The target is a DUF2442 domain-containing protein from Bacteroidota.

Target sequence: MNTLKNKKTDIRAKDPIDILVFEKGLRIKKVIIDKELDLIGVILNNGKILESKISHYPKLKNAPEQELEKWQLISKGIGITWENLDEDLSVKGFIHTVAINEMLEHLQSSTNLGRATV

Starting antibody Fv: VH: QVQLQQSGPRLVRPSQTLSLTCAISGDSISNDGVQWSWIRQSPSRGLEWLGRTLYASEWINDYAVSVKSRITVNPDTSRNQFTLQLNSVTPEDTALYYCARFEIGSNPQEEDIVYWGQGTLVTVSS VL: QSALTQPASVSGSPGQSITISCTGTSSDIVEIIFVSWYQQHPDKAPKVLLYEVSKRPSGVSSRFSGSKSGNTASLTISGLQAEDQADYHCSSSSKDKGTVFGGGTKLTVL

This is the structural model for those sequences.
Amino acid sequence: MNTLKNKKTDIRAKDPIDILVFEKGLRIKKVIIDKELDLIGVILNNGKILESKISHYPKLKNAPEQELEKWQLISKGIGITWENLDEDLSVKGFIHTVAINEMLEHLQSSTNLGRATV
Amino acid sequence: QVQLQQSGPRLVRPSQTLSLTCAISGDSISNDGVQWSWIRQSPSRGLEWLGRTLYASEWINDYAVSVKSRITVNPDTSRNQFTLQLNSVTPEDTALYYCARFEIGSNPQEEDIVYWGQGTLVTVSS
Amino acid sequence: QSALTQPASVSGSPGQSITISCTGTSSDIVEIIFVSWYQQHPDKAPKVLLYEVSKRPSGVSSRFSGSKSGNTASLTISGLQAEDQADYHCSSSSKDKGTVFGGGTKLTVL
């Protein structure tokens, strides 16, 4: 579970995602749902689109598309909530999940080189 | 009602800079729900997005890879307008240039209407 | 640059229905759910017909409808009329940048 309040840091270390969210003002403008494509995405206020799979989120995975479309923005886009599904996603948490999944896919592709390539 | 009015020269010599202006009425260039784009159209390439500026706590610019080394889009908040500068033009830059206002993301309560300027045909020729 | 593929031309007779396809590529992530369709008559700027695949702005005839399946969006024009003869463009968003356009489709009404 991602909490919207735990992202503030002191001066000792700055999380790059916290800089984007709290100093640069990165916010979610819209959520994108397509269950046929297993797609959940967000449009950010800087015009970028981030996407992940609905199946990555246990409470969203088995919901019909009708229920997935009942999202609401929290605090002008710091987060998303589905009250009907008891699920909240912060913009920071969503960015983190997308980045990790993309890196894992990259590393798995690189691991294919272990098939005795020199 | 939002209106986009273009101005700028119609003839530019090769190697010079193409400069166009898009004046905005009925909206603020600092509207953080929209992006301000330049698009061109030619018979051989169709519609081609060139770049945009938008405001999200700061001005953010993005450019098409094909022109990224030559393009600048500048907002002007005092005149409520934005400009296109395309350096080092060649005859392949001959096209009908449009400015446009796009929504950053659709809202269920709002229609996603794109507003276009009237178009400026720019010829790049000796 | 065109990450969206459209047929170059289509034709139909008055009263018929026609469909224009717009297919994205898997290598440059184009959000097919944000496909918009534009109608462009000669010497005029494009005019939005549909956005978000199937949503129709007020003032656009219900003869225009949209759908998607997989990575392909479709514009359907029912009850074809002479004034529908025009160029039709699809567009969508790239993950990294703003708008991406298809190559355009010339519709001829026979």

Nothing here is measured: every structure and every effect on binding is a computed prediction.

## Trial 1: H:Ala56

We begin with H:alanine 56 to glycine. For this variant, the interface is predicted to hold about as well as before. H: and L: mark the binder's heavy and light chains, target residues have no prefix, and numbering is sequential along each chain.

In CDR-H2, the alanine rests against the target's Asn45, which glycine hardly reaches. That methyl group seems to contribute little. The starting design remains our template, the best design so far.

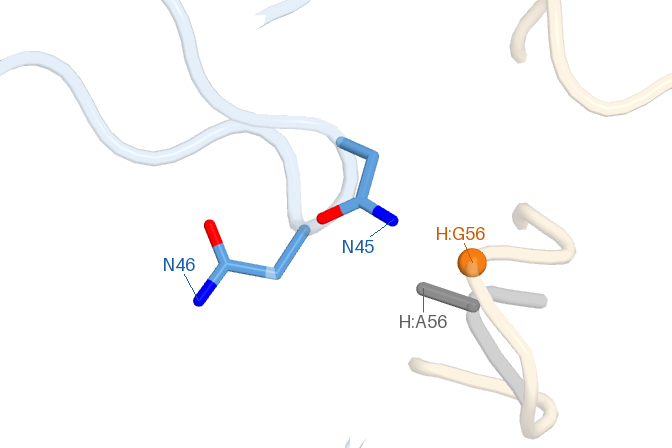
H:alanine 56 to glycine beside Asn45 and Asn46, with the old side chain gray, the new orange and the target's residues blue. These views use one predicted model apiece and draw its polar contacts as dashes; the text follows the consensus of the predictions, so the two can differ.

## Trial 2: L:Ile29 and L:Ser93

Should L:isoleucine 29 to lysine and L:serine 93 to leucine be adopted, the target is expected to be held more tightly.

In CDR-L3, serine only grazes Ile49, a hydrophobic strand residue, while leucine settles against it. In CDR-L1, isoleucine has no lasting contact, and lysine brushes Leu37, Leu39 and Glu51. Covering Ile49 is a plausible reason for the gain, but we cannot separate the replacements. Both enter the template.

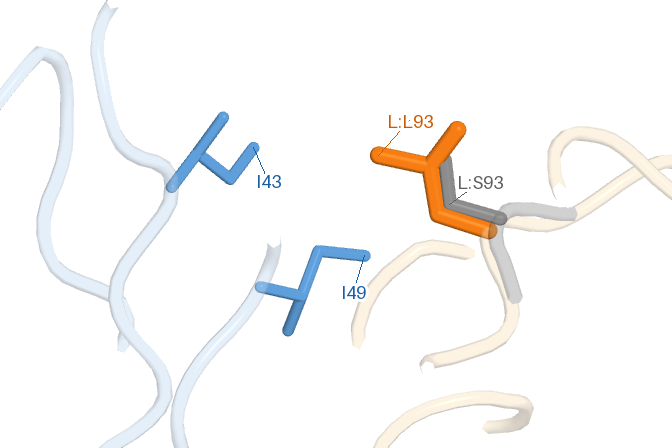
L:serine 93 to leucine, with the target's Ile43 and Ile49.

## Trial 3: L:Phe34

For the binder carrying L:phenylalanine 34 to leucine, the modelled association is favored over the template's.

The ring lies against Ile32, Ile43 and Ile49. Leucine keeps Ile32 and Ile43, and nearby L:Lys29 now rests on Leu39. Perhaps a smaller hydrophobic side chain lets CDR-L1 sit more comfortably on these strands. We carry the leucine forward.

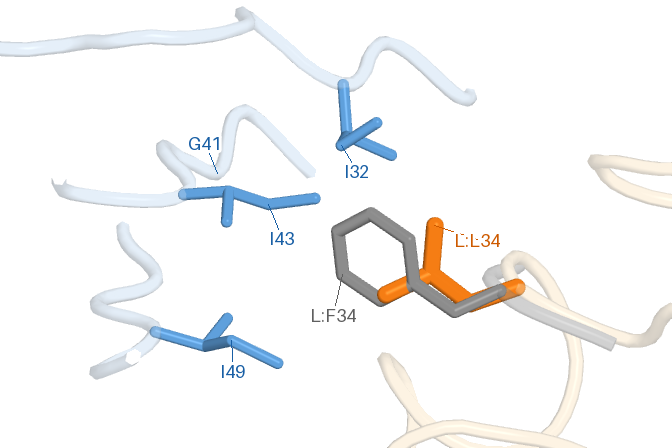
L:phenylalanine 34 to leucine, with the target's Ile32, Gly41, Ile43 and Ile49.

## Trial 4: H:Ala56 and H:Asn107

Now take H:alanine 56 to serine with H:asparagine 107 to threonine; this variant is predicted to bind about as strongly as the template.

Serine stays against Asn45 and adds a hydrogen bond to it, which may merely replace one with water. At H:107, either side chain just skims Trp71. We keep neither replacement.

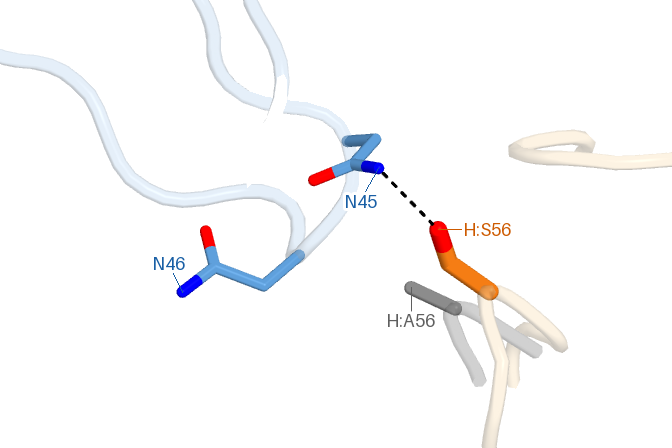
H:alanine 56 to serine, with the target's Asn45 and Asn46.

## Trial 5: H:Ser106 and L:Leu93

With H:serine 106 to threonine and L:leucine 93 to phenylalanine, the computed interface holds much the same.

Threonine leans on Lys29, where serine only brushes Lys29, Trp71 and Leu73. Phenylalanine covers Ile49 as leucine does, while L:Lys95 slips off that residue. Leucine may already supply all the bulk Ile49 can use. The template stands.

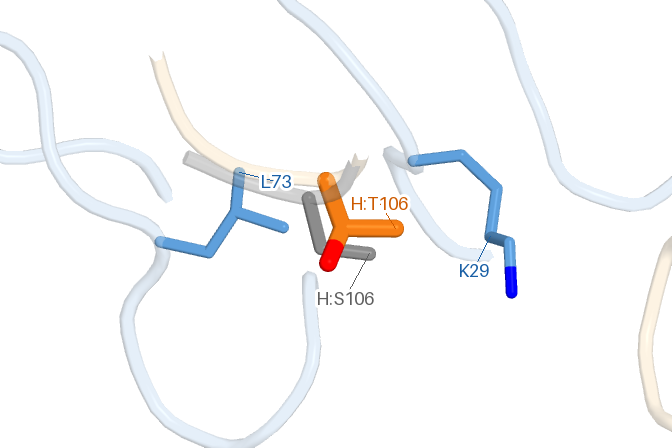
H:serine 106 to threonine, with the target's Lys29 and Leu73.

## Trial 6: H:Ile104

Should we change H:isoleucine 104 to phenylalanine, the prediction is a tighter hold on the target.

This CDR-H3 isoleucine touches Lys29, Lys30 and Ile43. Phenylalanine keeps Lys30 and Ile43, and H:Asp32 gains a hydrogen bond to Asn45. Lysine has a long hydrocarbon stem beneath its charge, so Lys30 and Ile43 plausibly offer a good bed for a flat ring. Phenylalanine joins the template.

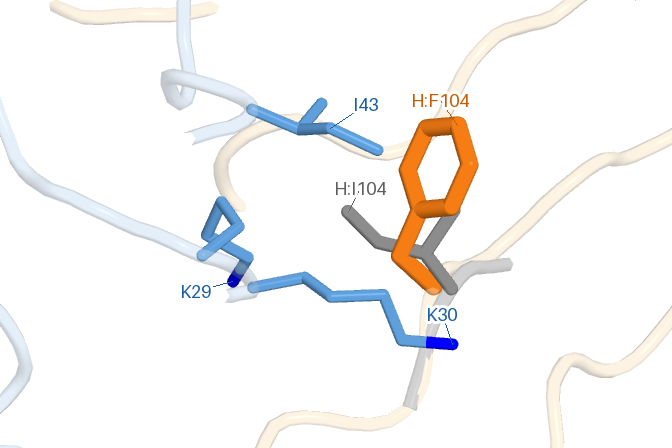
H:isoleucine 104 to phenylalanine, with the target's Lys29, Lys30 and Ile43.

## Trial 7: L:Lys29

For the binder carrying L:lysine 29 to proline, predicted association is on par with the template's.

Both residues nestle against Leu37 and Leu39, while neighboring L:Val30 trades Ile32 for Leu39. This suggests that the target's leucines use lysine's hydrocarbon and have little need for its charge. Lysine stays.

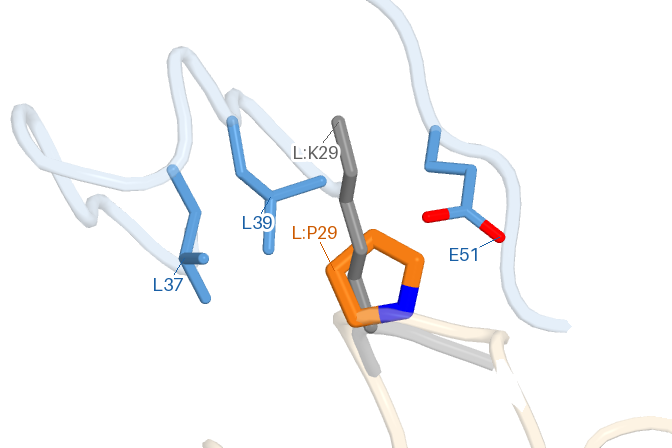
L:lysine 29 to proline, with the target's Leu37, Leu39 and Glu51.

## Trial 8: H:Leu54 and H:Pro108

Next we assess H:leucine 54 to tyrosine with H:proline 108 to leucine; the variant is computed to bind less strongly than the template.

H:Leu54 sits against Asn46, whereas tyrosine covers Asn45 too and hydrogen bonds to the backbone of both. At H:108, contact moves from Trp71 to Glu69, a charged and less natural partner for leucine. Meanwhile, H:Asp32 loses its salt bridge to Lys29 and its hydrogen bond to Asn45, and H:Ser57 releases the backbone of Lys24. The losses apparently outweigh the gains, though either replacement could be responsible. We drop both.

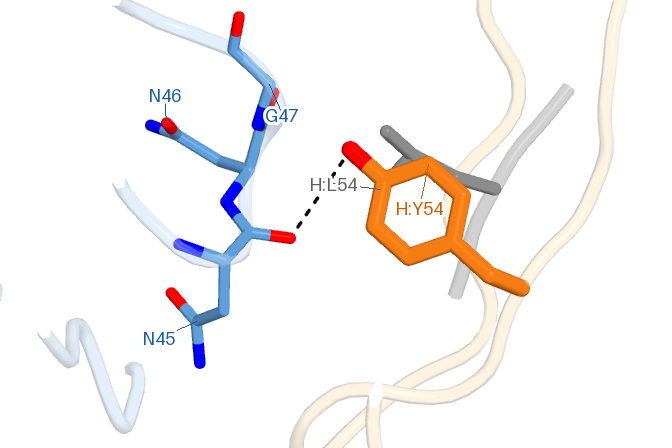
H:leucine 54 to tyrosine, with the target's Asn45, Asn46 and Gly47.

## Trial 9: L:Leu34

For the L:leucine 34 to alanine variant, the modelled interface binds about the same.

Alanine gives up Ile43 and scarcely reaches Ile32. New contacts elsewhere may compensate, including a salt bridge from L:Lys68 to Glu36. Since alanine matches leucine, the earlier gain here probably owes more to removing the ring than to leucine itself. The template keeps leucine.

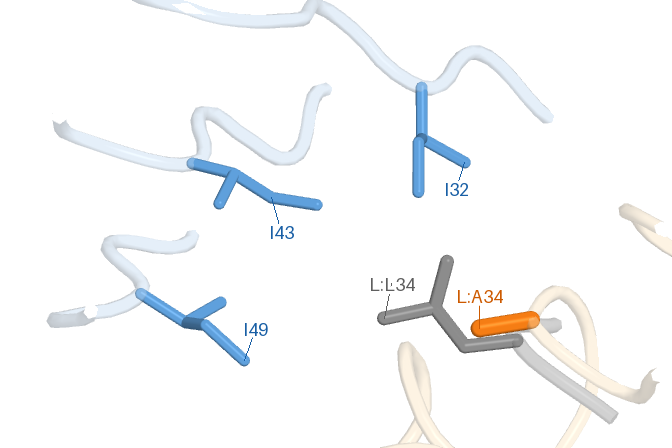
L:leucine 34 to alanine, with the target's Ile32, Ile43 and Ile49.

## Trial 10: H:Ala56

Should H:alanine 56 to glutamine be adopted, the target is expected to be held about equally tightly.

Glutamine retains alanine's contacts with Asn45 and Asn46, reaches Leu26, and hydrogen bonds to the backbone of Lys24 and Gly25. But H:Ser57 loses its own bond to Lys24, and H:Asp32 its bonds to Lys29. It looks like an even trade, and alanine remains.

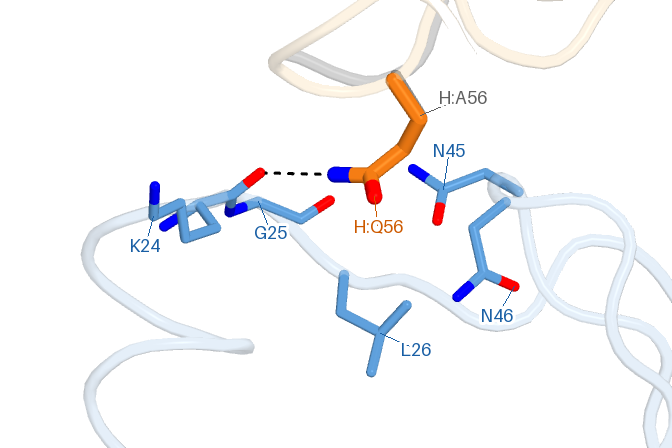
H:alanine 56 to glutamine, with the target's Lys24, Gly25, Leu26, Asn45 and Asn46.

## Trial 11: L:Lys95

With L:lysine 95 to histidine, the computed association is level with the template's.

Lysine lies along Ile49 and forms a salt bridge with Glu51. Histidine, usually uncharged, fits against both without the bridge, so close contact may stand in for the charge pair. We stay with lysine.

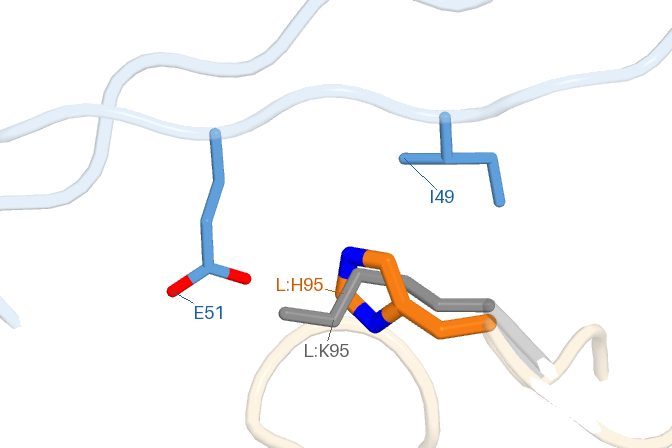
L:lysine 95 to histidine, with the target's Ile49 and Glu51.

## Trial 12: H:Gln35 and H:Asp112

Consider H:glutamine 35 to asparagine together with H:aspartate 112 to tryptophan; predicted binding is weaker than the template's.

Glutamine only grazes Gly47, but aspartate forms a salt bridge with Lys30. Neither new residue keeps a stable contact. Lys30 also ends up near the similarly charged L:Lys55, and H:Glu103 takes over from H:Asp32 in pairing with the target's Lys29. Losing the acid beside Lys30 is the likelier cause, although this trial does not isolate it. Neither replacement is kept.

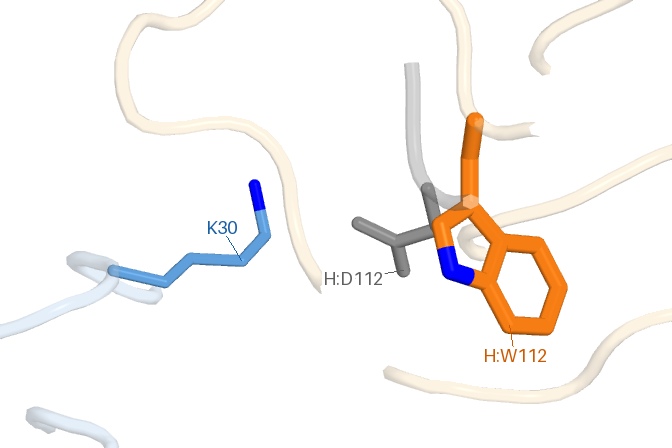
H:aspartate 112 to tryptophan, with the target's Lys30.

## Trial 13: H:Asn107

For the H:asparagine 107 to serine variant, the interface is predicted to bind much as before.

Asparagine lightly touches Trp71 and Gln72, and serine only Trp71. As with threonine earlier, the position seems too peripheral for a small polar exchange to matter. The template is unchanged.

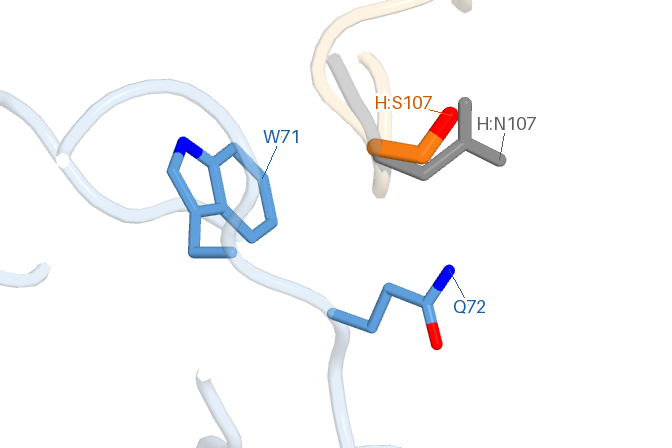
H:asparagine 107 to serine, with the target's Trp71 and Gln72.

## Trial 14: H:Ala56 and H:Asp112

Should we adopt H:alanine 56 to isoleucine and H:aspartate 112 to tyrosine, the target is expected to be held far more weakly.

Isoleucine touches Asn45 and Asn46 as alanine does. Tyrosine forfeits the Lys30 salt bridge and finds no lasting partner. H:Asp32 loses its bonds to Lys29 and Asn45, while Lys48 gains a salt bridge with H:Asp62 but also a positive neighbor, H:Arg52. The missing aspartate is again a suspect, though a branched isoleucine might also disturb the fit around Asn45. We keep neither.

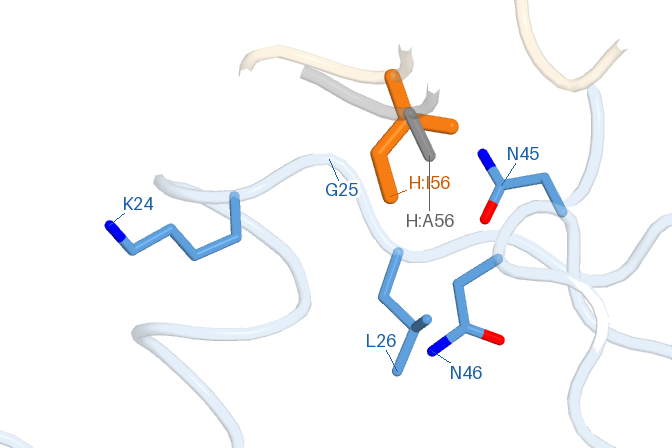
H:alanine 56 to isoleucine, with the target's Lys24, Gly25, Leu26, Asn45 and Asn46.

## What the predictions favor

The best design overall is the template from trial 6, with a confidently modelled interface and far better predicted binding than the start. It carries L:isoleucine 29 to lysine, L:serine 93 to leucine, L:phenylalanine 34 to leucine and H:isoleucine 104 to phenylalanine.

Final sequence: VH: QVQLQQSGPRLVRPSQTLSLTCAISGDSISNDGVQWSWIRQSPSRGLEWLGRTLYASEWINDYAVSVKSRITVNPDTSRNQFTLQLNSVTPEDTALYYCARFEFGSNPQEEDIVYWGQGTLVTVSS VL: QSALTQPASVSGSPGQSITISCTGTSSDKVEIILVSWYQQHPDKAPKVLLYEVSKRPSGVSSRFSGSKSGNTASLTISGLQAEDQADYHCSSLSKDKGTVFGGGTKLTVL

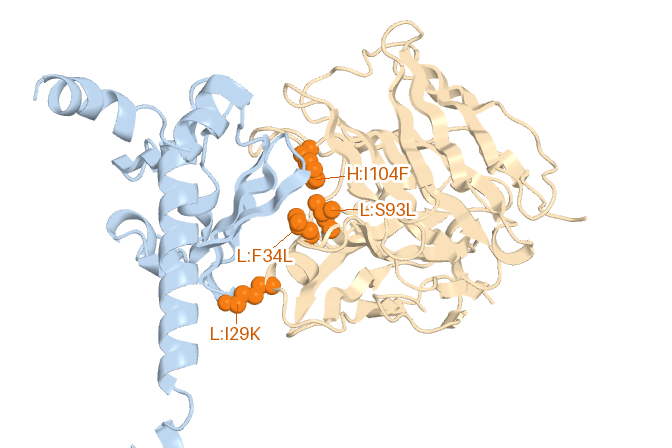
The whole final complex, with the target pale blue, the binder pale orange and the side chains that differ from the start as orange spheres.

So what does this target want? The predictions favor hydrocarbon over its patch of Ile32, Leu37, Leu39, Ile43 and Ile49. That means leucine or alanine rather than phenylalanine at L:34, leucine or phenylalanine at L:93, and lysine or proline at L:29, although the gain at those last two positions is seen only jointly. At H:104, they favor an aromatic ring against Lys30 and Ile43.

Around that patch, they favor keeping the acid at H:112 paired with Lys30, and H:Asp32 bonded to Asn45, both inferences from contacts that change alongside others. Small polar residues are interchangeable at H:107, and extra hydrogen bonds from H:56 bring no predicted gain. The changes to avoid, each tested only as part of a pair, are tyrosine at H:54 with leucine at H:108, and a bulky aromatic in place of H:Asp112, especially alongside isoleucine at H:56.